The target was a DUF1330 domain-containing protein from Alphaproteobacteria.

Target sequence: MTQANELEDAALEEATQAIGEGPVVMVNLIRFRDTPNYAHDFAEVKPDSRSGYYEGYVGGFYAACEEVGVTPQLVYAGQRIHSLLAGPDDNWDDIVVVRYESFADLRAILDSDVYACRAKPHRFAVVADWRFIATRTR

Starting minibinder sequence: SLEEAKKLAEKYAKKYYKKIEKFKKKLEDKKVSKEEKEKAFGELDYARLRIIGMLRYEAQFFPGPEGEEFLKEIEELRDKVKKEIKELEKKLNS

Structure prediction before any mutation:
Amino acid sequence: MTQANELEDAALEEATQAIGEGPVVMVNLIRFRDTPNYAHDFAEVKPDSRSGYYEGYVGGFYAACEEVGVTPQLVYAGQRIHSLLAGPDDNWDDIVVVRYESFADLRAILDSDVYACRAKPHRFAVVADWRFIATRTR
Amino acid sequence: SLEEAKKLAEKYAKKYYKKIEKFKKKLEDKKVSKEEKEKAFGELDYARLRIIGMLRYEAQFFPGPEGEEFLKEIEELRDKVKKEIKELEKKLNS
């Protein structure tokens, strides 16, 4: 269900208030689809979910960052090897952690036309499930 | 490594300038519709954003003086290709 992973405007507004000003570290827990599910008319189809994410989505995301004029910091990206202690729903494929100078920077990227046209279609096609968690370094 | 990142930057810059030359030929071709020229320009402009964005992202992994010089090189490339794109856009819309 691609709509289940949609960031709603109300949730973004609530997050803006909760996070406040200053740097924020976003934790991404990602579960990929076994097979990409691209929209019929999307031209930049990738053959598998990992290439769709790391080439398609990330490429469009970097392009959106350049358009907006912000440079997020990759803190960590890793693929799960093995879960030593996990519940039944904790079998995430990849963890990606990105630091933004502000949540407003992230909002500007997500609101950009380049993100909507070049990044978001890849995310919907390849991500089966997603957790997007705002944190702050202690 | 920084050496690998610099080689990648040179590779991407070379490829992008080839795309610019291909677009210049398309722009002068009277058999190509304005709609097709506009779509090609959009893809050229997106390729610019994608390449520069990816290179700036890679530069952050090299914070020392050599990494700062690499970032400066990327910013010079960005300014140069942005100027090229602006001039091509003027020709497209003239």
């Amino acid at each position: 269900m691609t709509q289940a992973n949609e960031l709603e405007d109300a949730a973004l507004e609530e997050a803006t208030q909760a996070i406040g000003e200053g740097p924020v570290v976003m934790v991404n827990l990602i579960r990929f689809r076994d097979t990409p599910n691209y929209a019929h008319d999307f031209a930049e189809v990738k053959p598998d979910s990992r290439s769709g994410y790391y080439e398609g989505y990330v490429g469009g995301f970097y392009a959106a960052c350049e358009e907006v004029g912000v440079t997020p910091q990759l803190v960590y990206a890793g693929q799960r090897i093995h879960s030593l202690l996990a519940g039944p729903d904790d079998n995430w494929d990849d963890i990606v952690v990105v630091r933004y100078e502000s949540f407003a920077d992230l909002r500007a990227i997500l609101d950009s036309d380049v993100y909507a046209c070049r990044a978001k279609p890849h995310r919907f096609a390849v991500v089966a499930d997603w957790r997007f968690i705002a944190t702050r370094t202690r | 490594s920084l050496e690998e990142a610099k080689k990648l930057a040179e590779k991407y810059a070379k490829k992008y300038y080839k795309k610019i030359e291909k677009f210049k030929k398309k722009l002068e071709d009277k058999k190509v519709s304005k709609e097709e020229k506009e779509k090609a320009f959009g893809e050229l402009d997106y390729a610019r954003l994608r390449i520069i964005g990816m290179l700036r992202y890679e530069a952050q992994f090299f914070p020392g003086p050599e990494g700062e010089e690499f970032l400066k090189e990327i910013e010079e490339l960005r300014d140069k290709v942005k100027k090229e794109i602006k001039e091509l856009e003027k020709k497209l819309n003239s």

All structures and binding outcomes described here came from computational prediction, and none was measured.

The first mutant, D45Y, scored far below the starting design. D45, in binder helix 2, had made no stable contact with the target, and with tyrosine there the binder could not be placed reliably. No lost contact explained the result, though the ring may have been too bulky for this position. The starting design remained the parent sequence.

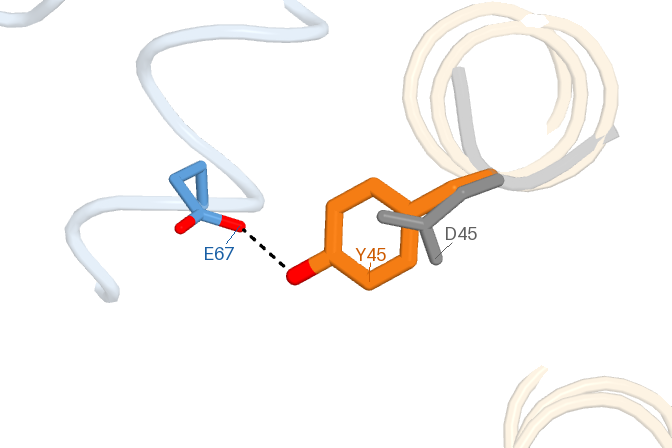
D45Y near target E67, with the old side chain in gray, the new one in orange and the target in blue. Only one of the repeated predictions is pictured each time, with dashes for its possible hydrogen bonds; a bond that most other predictions lack is treated as absent in the text.

D79K, in binder helix 3, improved predicted binding. Neither the aspartate nor the lysine touched the target consistently, so direct contacts did not account for the gain. Reversing the charge may have suited a site rich in glutamates. This mutant became the parent sequence.

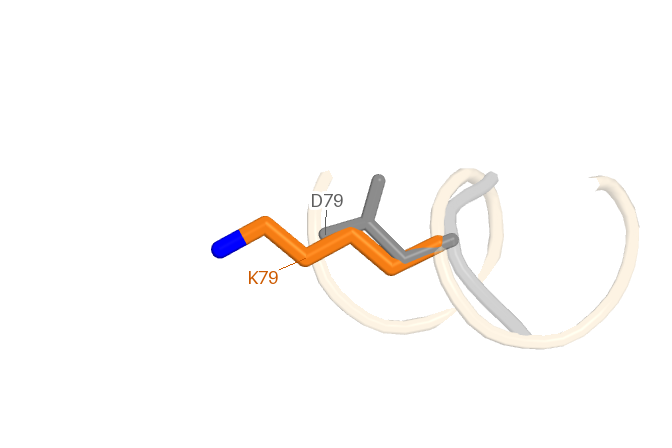
D79K, with no target residue close enough to be drawn.

Y46D in helix 2 gave a large predicted loss and was discarded. The binder's tyrosine had rested against target G60, A63, V114 and R118, whereas the mutant had no dependable bound model. Aspartate was probably too short and too polar to cover this helical surface.

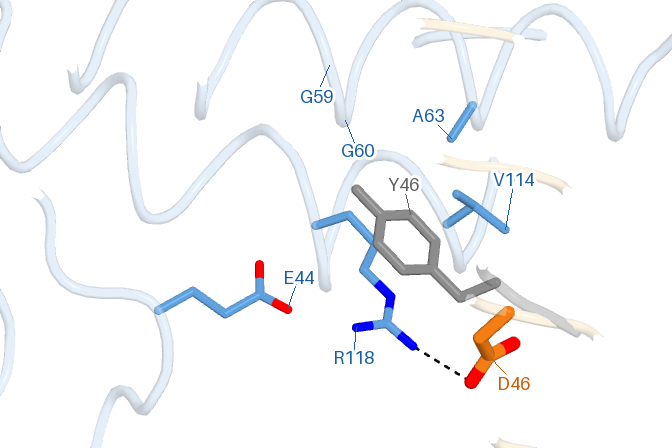
Y46D with target E44, G59, G60, A63, V114 and R118.

The double mutant L49R+R78Y ranked far worse than the parent sequence. L49 in helix 2 had lain against target A63, E66 and E67, while R78 reached from helix 3 to form a salt bridge with target E66. The mutant's binding mode was uncertain. Placing a charge at a packed position, removing the salt bridge, or both could have been responsible.

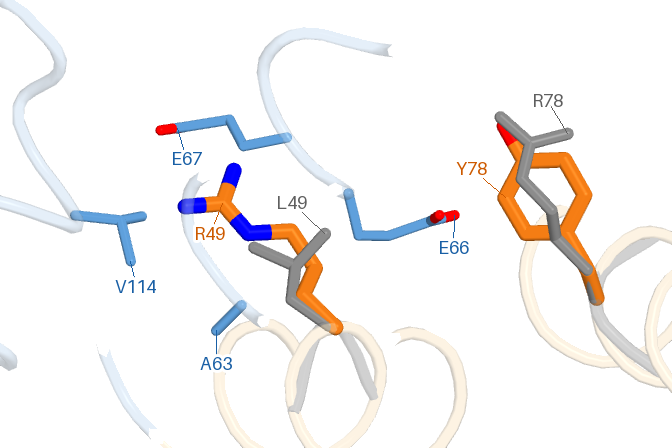
L49R+R78Y superimposed on the parent pose, with target A63, E66, E67 and V114.

With G42K+E84M, predicted affinity was higher. G42 in helix 2 had only grazed target R118, and K42 made no lasting contact, nor did either residue at position 84 in helix 3. Elsewhere, binder Y57 gained packing against target V58, and binder M54 lost its contact with target Y62. A more positive net charge or a small shift in seating may have helped, but the two replacements were not tested separately. Both were carried forward.

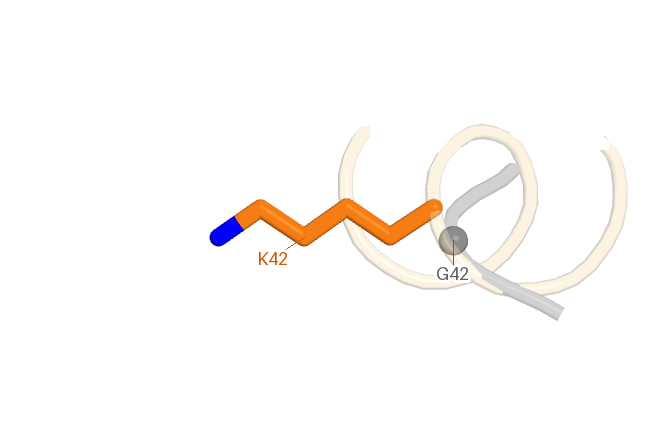
G42K, with no target residue within drawing distance.

Y46R+R56K greatly reduced predicted binding. In the parent sequence, Y46 covered target A63, V114 and R118, while R56, further along helix 2, touched target E66 only lightly. No reliable complex was obtained for the mutant. Loss of the aromatic ring was a plausible cause, given Y46D, although the lysine could also have contributed.

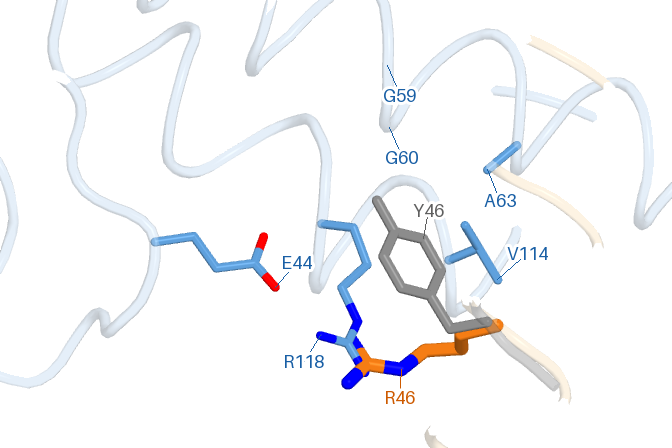
Y46R overlaid on the parent pose, with target residues including A63, V114 and R118.

The helix 2 mutant R48K scored below the parent sequence. The arginine had made a marginal contact with target E66, which lysine did not maintain. Because the positive charge was conserved, the loss suggested a role for arginine's longer reach or its broad guanidinium group.

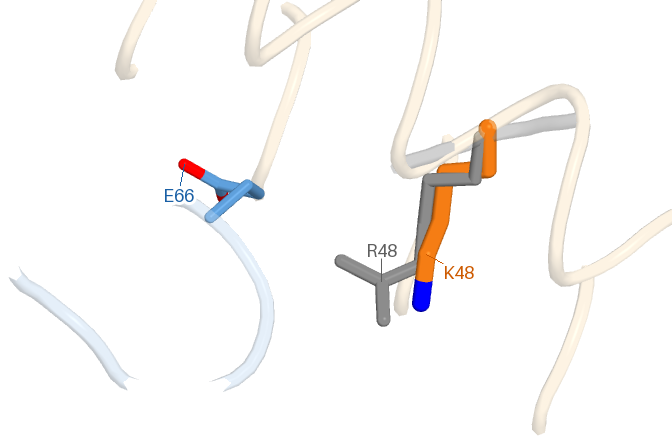
R48K beside target E66.

For G53R, predicted affinity was much lower. G53 in helix 2 had just brushed target Y62 and E66, and the mutant could not be positioned with confidence. Glycine has no side chain and probably allowed the binder and target helices to approach closely, leaving too little room for arginine despite the nearby negative charge.

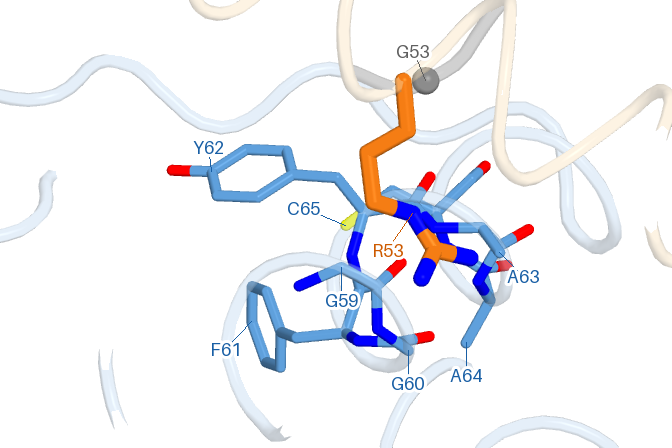
G53R superimposed on the parent pose, alongside target residues G59 to C65.

Y46K+R50Y ranked far worse and was not retained. K46 still lay against target R118 and formed a salt bridge with target D113, but it lacked the tyrosine's contacts with target A63 and V114. One helical turn away, Y50 did what R50 had done, hydrogen bonding to the backbone of target E55 and resting on target G59. The changed contacts pointed to position 46, though this pair alone could not establish the cause.

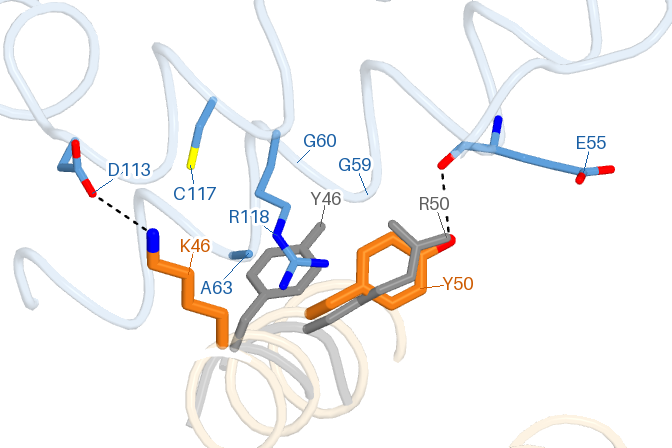
Y46K+R50Y with target E55, G59, A63, D113 and R118 among the residues shown.

R56S produced a predicted loss. Serine did not preserve the arginine's light contact with target E66, and binder R78 also stopped packing against that glutamate. A long, basic side chain at position 56 may therefore have helped to organize the contacts around target E66.

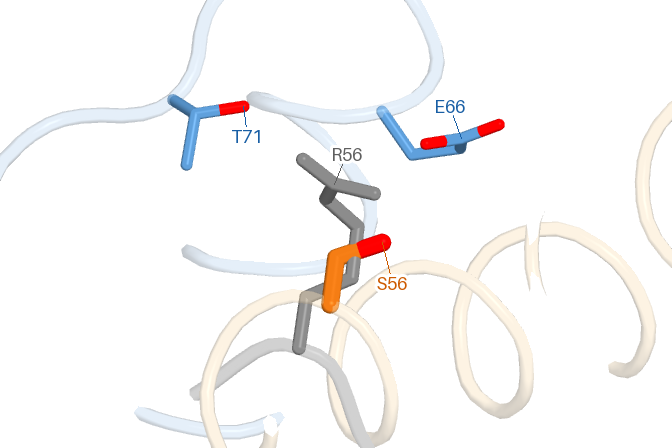
R56S with target E66 and T71.

R50Y alone scored above the parent sequence. The tyrosine kept both the hydrogen bond to the backbone of target E55 and the packing against target G59, and binder Q60 gained a hydrogen bond to target Y62. A flat ring may have fitted better over the surface exposed by the target glycine. The result also implicated Y46K in the earlier loss with Y46K+R50Y. R50Y joined D79K, G42K and E84M in the parent sequence.

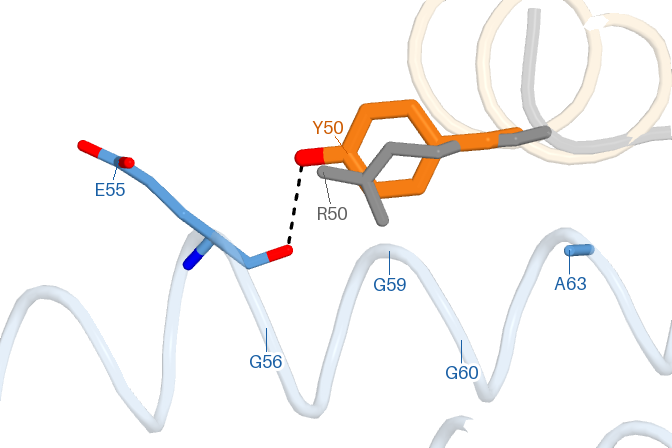
R50Y with target E55, G56, G59, G60 and A63.

Predicted binding was sharply reduced by Y46A. Where tyrosine had spanned target A63, V114 and R118, alanine made only a glancing contact with R118. Binder E43 also lost its salt bridge to target R118, along with its presumably unfavorable proximity to target E44. The large ring appeared both to supply packing and to keep this end of helix 2 seated.

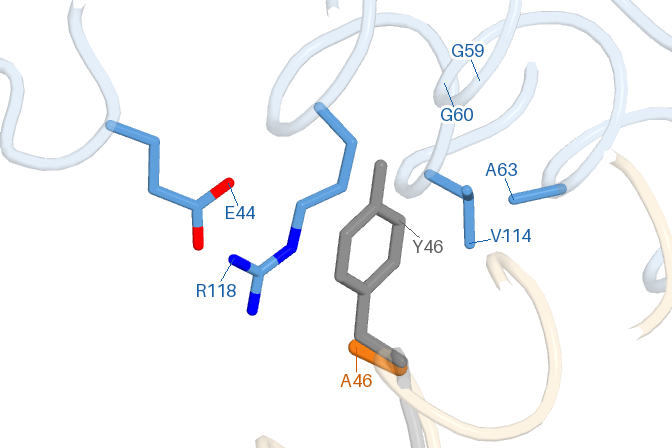
Y46A with target residues including E44, A63, V114 and R118.

As a single replacement, Y46R ranked far worse than the parent sequence. Arginine formed a salt bridge with target D113 and touched target C117, giving up the tyrosine's packing against target A63, V114 and R118. As with lysine, a new ion pair apparently could not compensate for uncovering that patch.

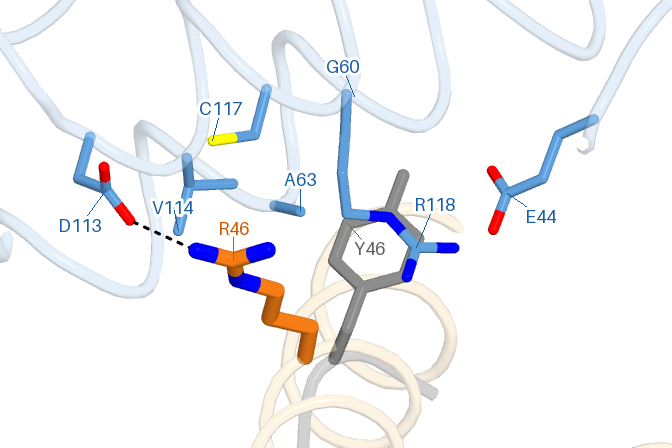
Y46R with target A63, D113, V114, C117 and R118 among the residues shown.

Q60K, in helix 2, led to a large predicted loss. The glutamine had hydrogen bonded to target Y62 and to the backbone of target L74, while also packing against that leucine. The mutant yielded no trustworthy bound arrangement. An amide can both donate and accept hydrogen bonds, whereas the lysine side chain only donates, so it probably could not reproduce these interactions.

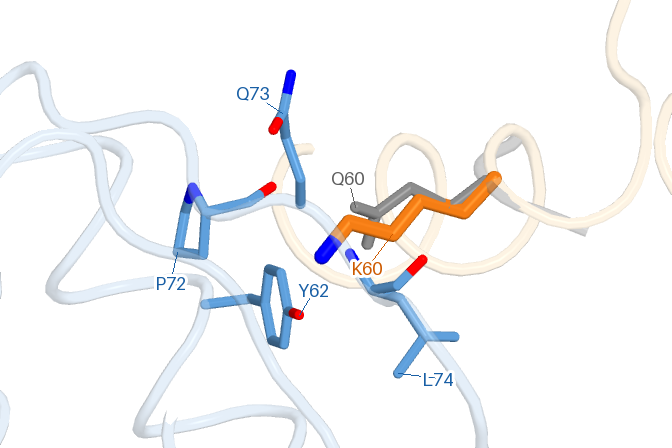
Q60K overlaid on the parent pose, with target Y62, P72, Q73 and L74.

Predicted affinity was much lower for Y50M+R78I. Methionine still covered target G59 but lacked the hydrogen bond to the backbone of target E55. Isoleucine kept neither the salt bridge nor the packing that R78 had made with target E66, and the hydrogen bond from binder Q60 to target Y62 also disappeared. These missing polar contacts probably explained the loss, but the share due to each replacement was unresolved.

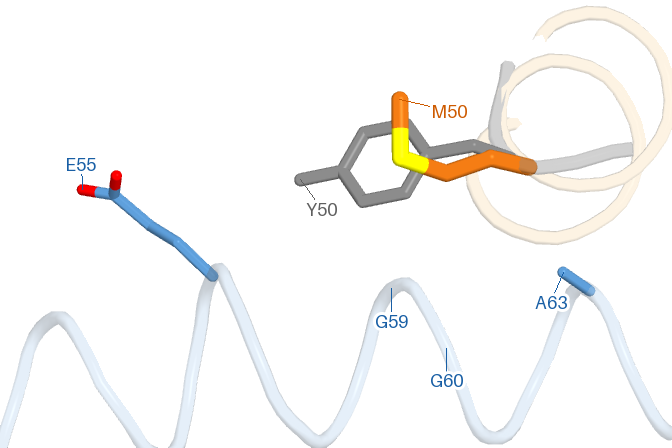
Y50M with target E55, G59, G60 and A63.

R56G+R78F scored far below the parent sequence, in which both arginines formed salt bridges with target E66. The mutant had no well-defined placement on the target. Removing both partners of that glutamate was a likely cause, and glycine may additionally have destabilized helix 2.

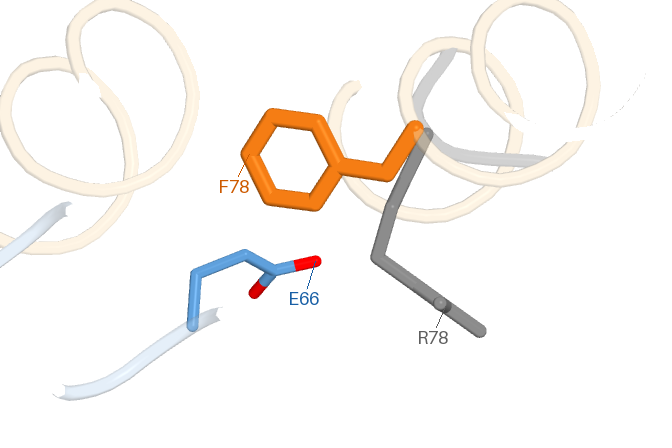
R78F superimposed on the parent pose, next to target E66.

With Y46I+I52H, predicted binding fell steeply. Y46 had contacted target A63, V114 and R118, and I52, also in helix 2, had leaned against target E66. The mutant model was too uncertain for new contacts to be assigned. Isoleucine at position 46 may have been a poor substitute for a broad ring, or histidine may have disturbed the packing at position 52.

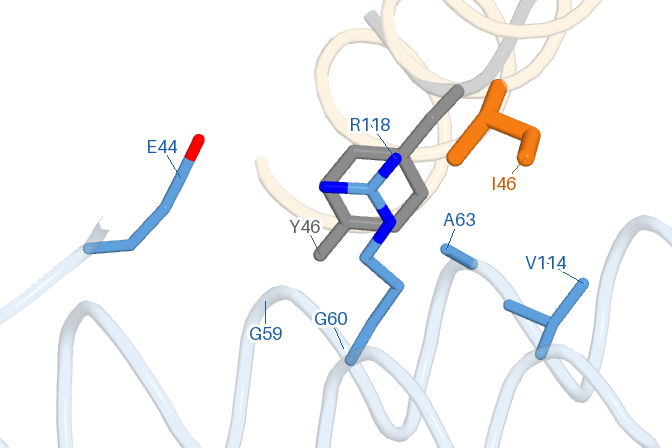
Y46I with target E44, G59, G60, A63, V114 and R118.

M54G+Y57F, both in helix 2, ranked worse and was not adopted. Glycine removed the methionine's packing against target V58 and G59. F57 stayed on target Y62 but touched target L74 in place of V58. Binder Q60 lost its hydrogen bond to target Y62, and binder Q60 and F61 both lost packing against target L74. The pair seemed to loosen this end of the interface, with neither replacement identifiable as the cause.

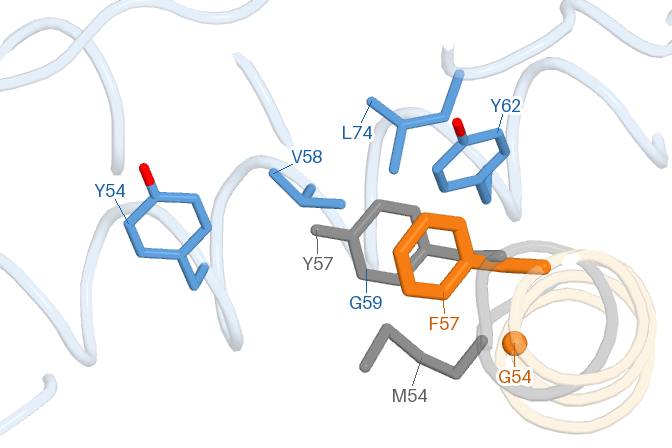
M54G+Y57F with target Y54, V58, G59, Y62 and L74.

The best design overall was G42K+R50Y+D79K+E84M. It ranked far better than the starting design, and its interface was predicted with confidence.

Final sequence: SLEEAKKLAEKYAKKYYKKIEKFKKKLEDKKVSKEEKEKAFKELDYARLYIIGMLRYEAQFFPGPEGEEFLKEIEELRKKVKKMIKELEKKLNS

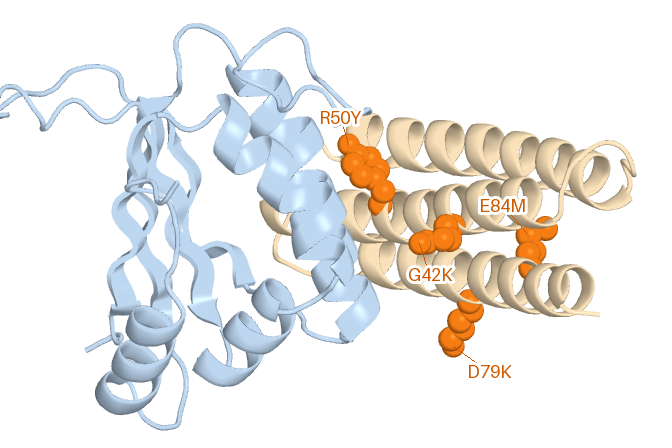
The whole final complex, with the target in pale blue, the binder in pale orange and side chains that differ from the start as orange spheres.

The predictions favored a binder that laid helix 2 closely against the target's helical surface, with aromatic rings over its small residues. Position 46 called for tyrosine against target A63, V114 and R118, as every mutant lacking it ranked far worse. At position 50, tyrosine was preferred to arginine for covering target G59 while hydrogen bonding to the backbone of target E55. Binder L49, I52, M54, Y57 and F61 supplied further nonpolar packing, although none was tested alone.

The favored polar groups were a glutamine at position 60, bonding to target Y62 and the backbone of target L74, and arginines around target E66. Single replacements supported keeping binder R48 and R56, while the evidence for R78 came only from double mutants. Added positive charge outside the direct contacts accompanied predicted gains, possibly by complementing the acidic site. The predictions argued against trading the ring at position 46 for a small or charged side chain, stripping the partners of target E66, and introducing bulky residues at binder D45 or G53.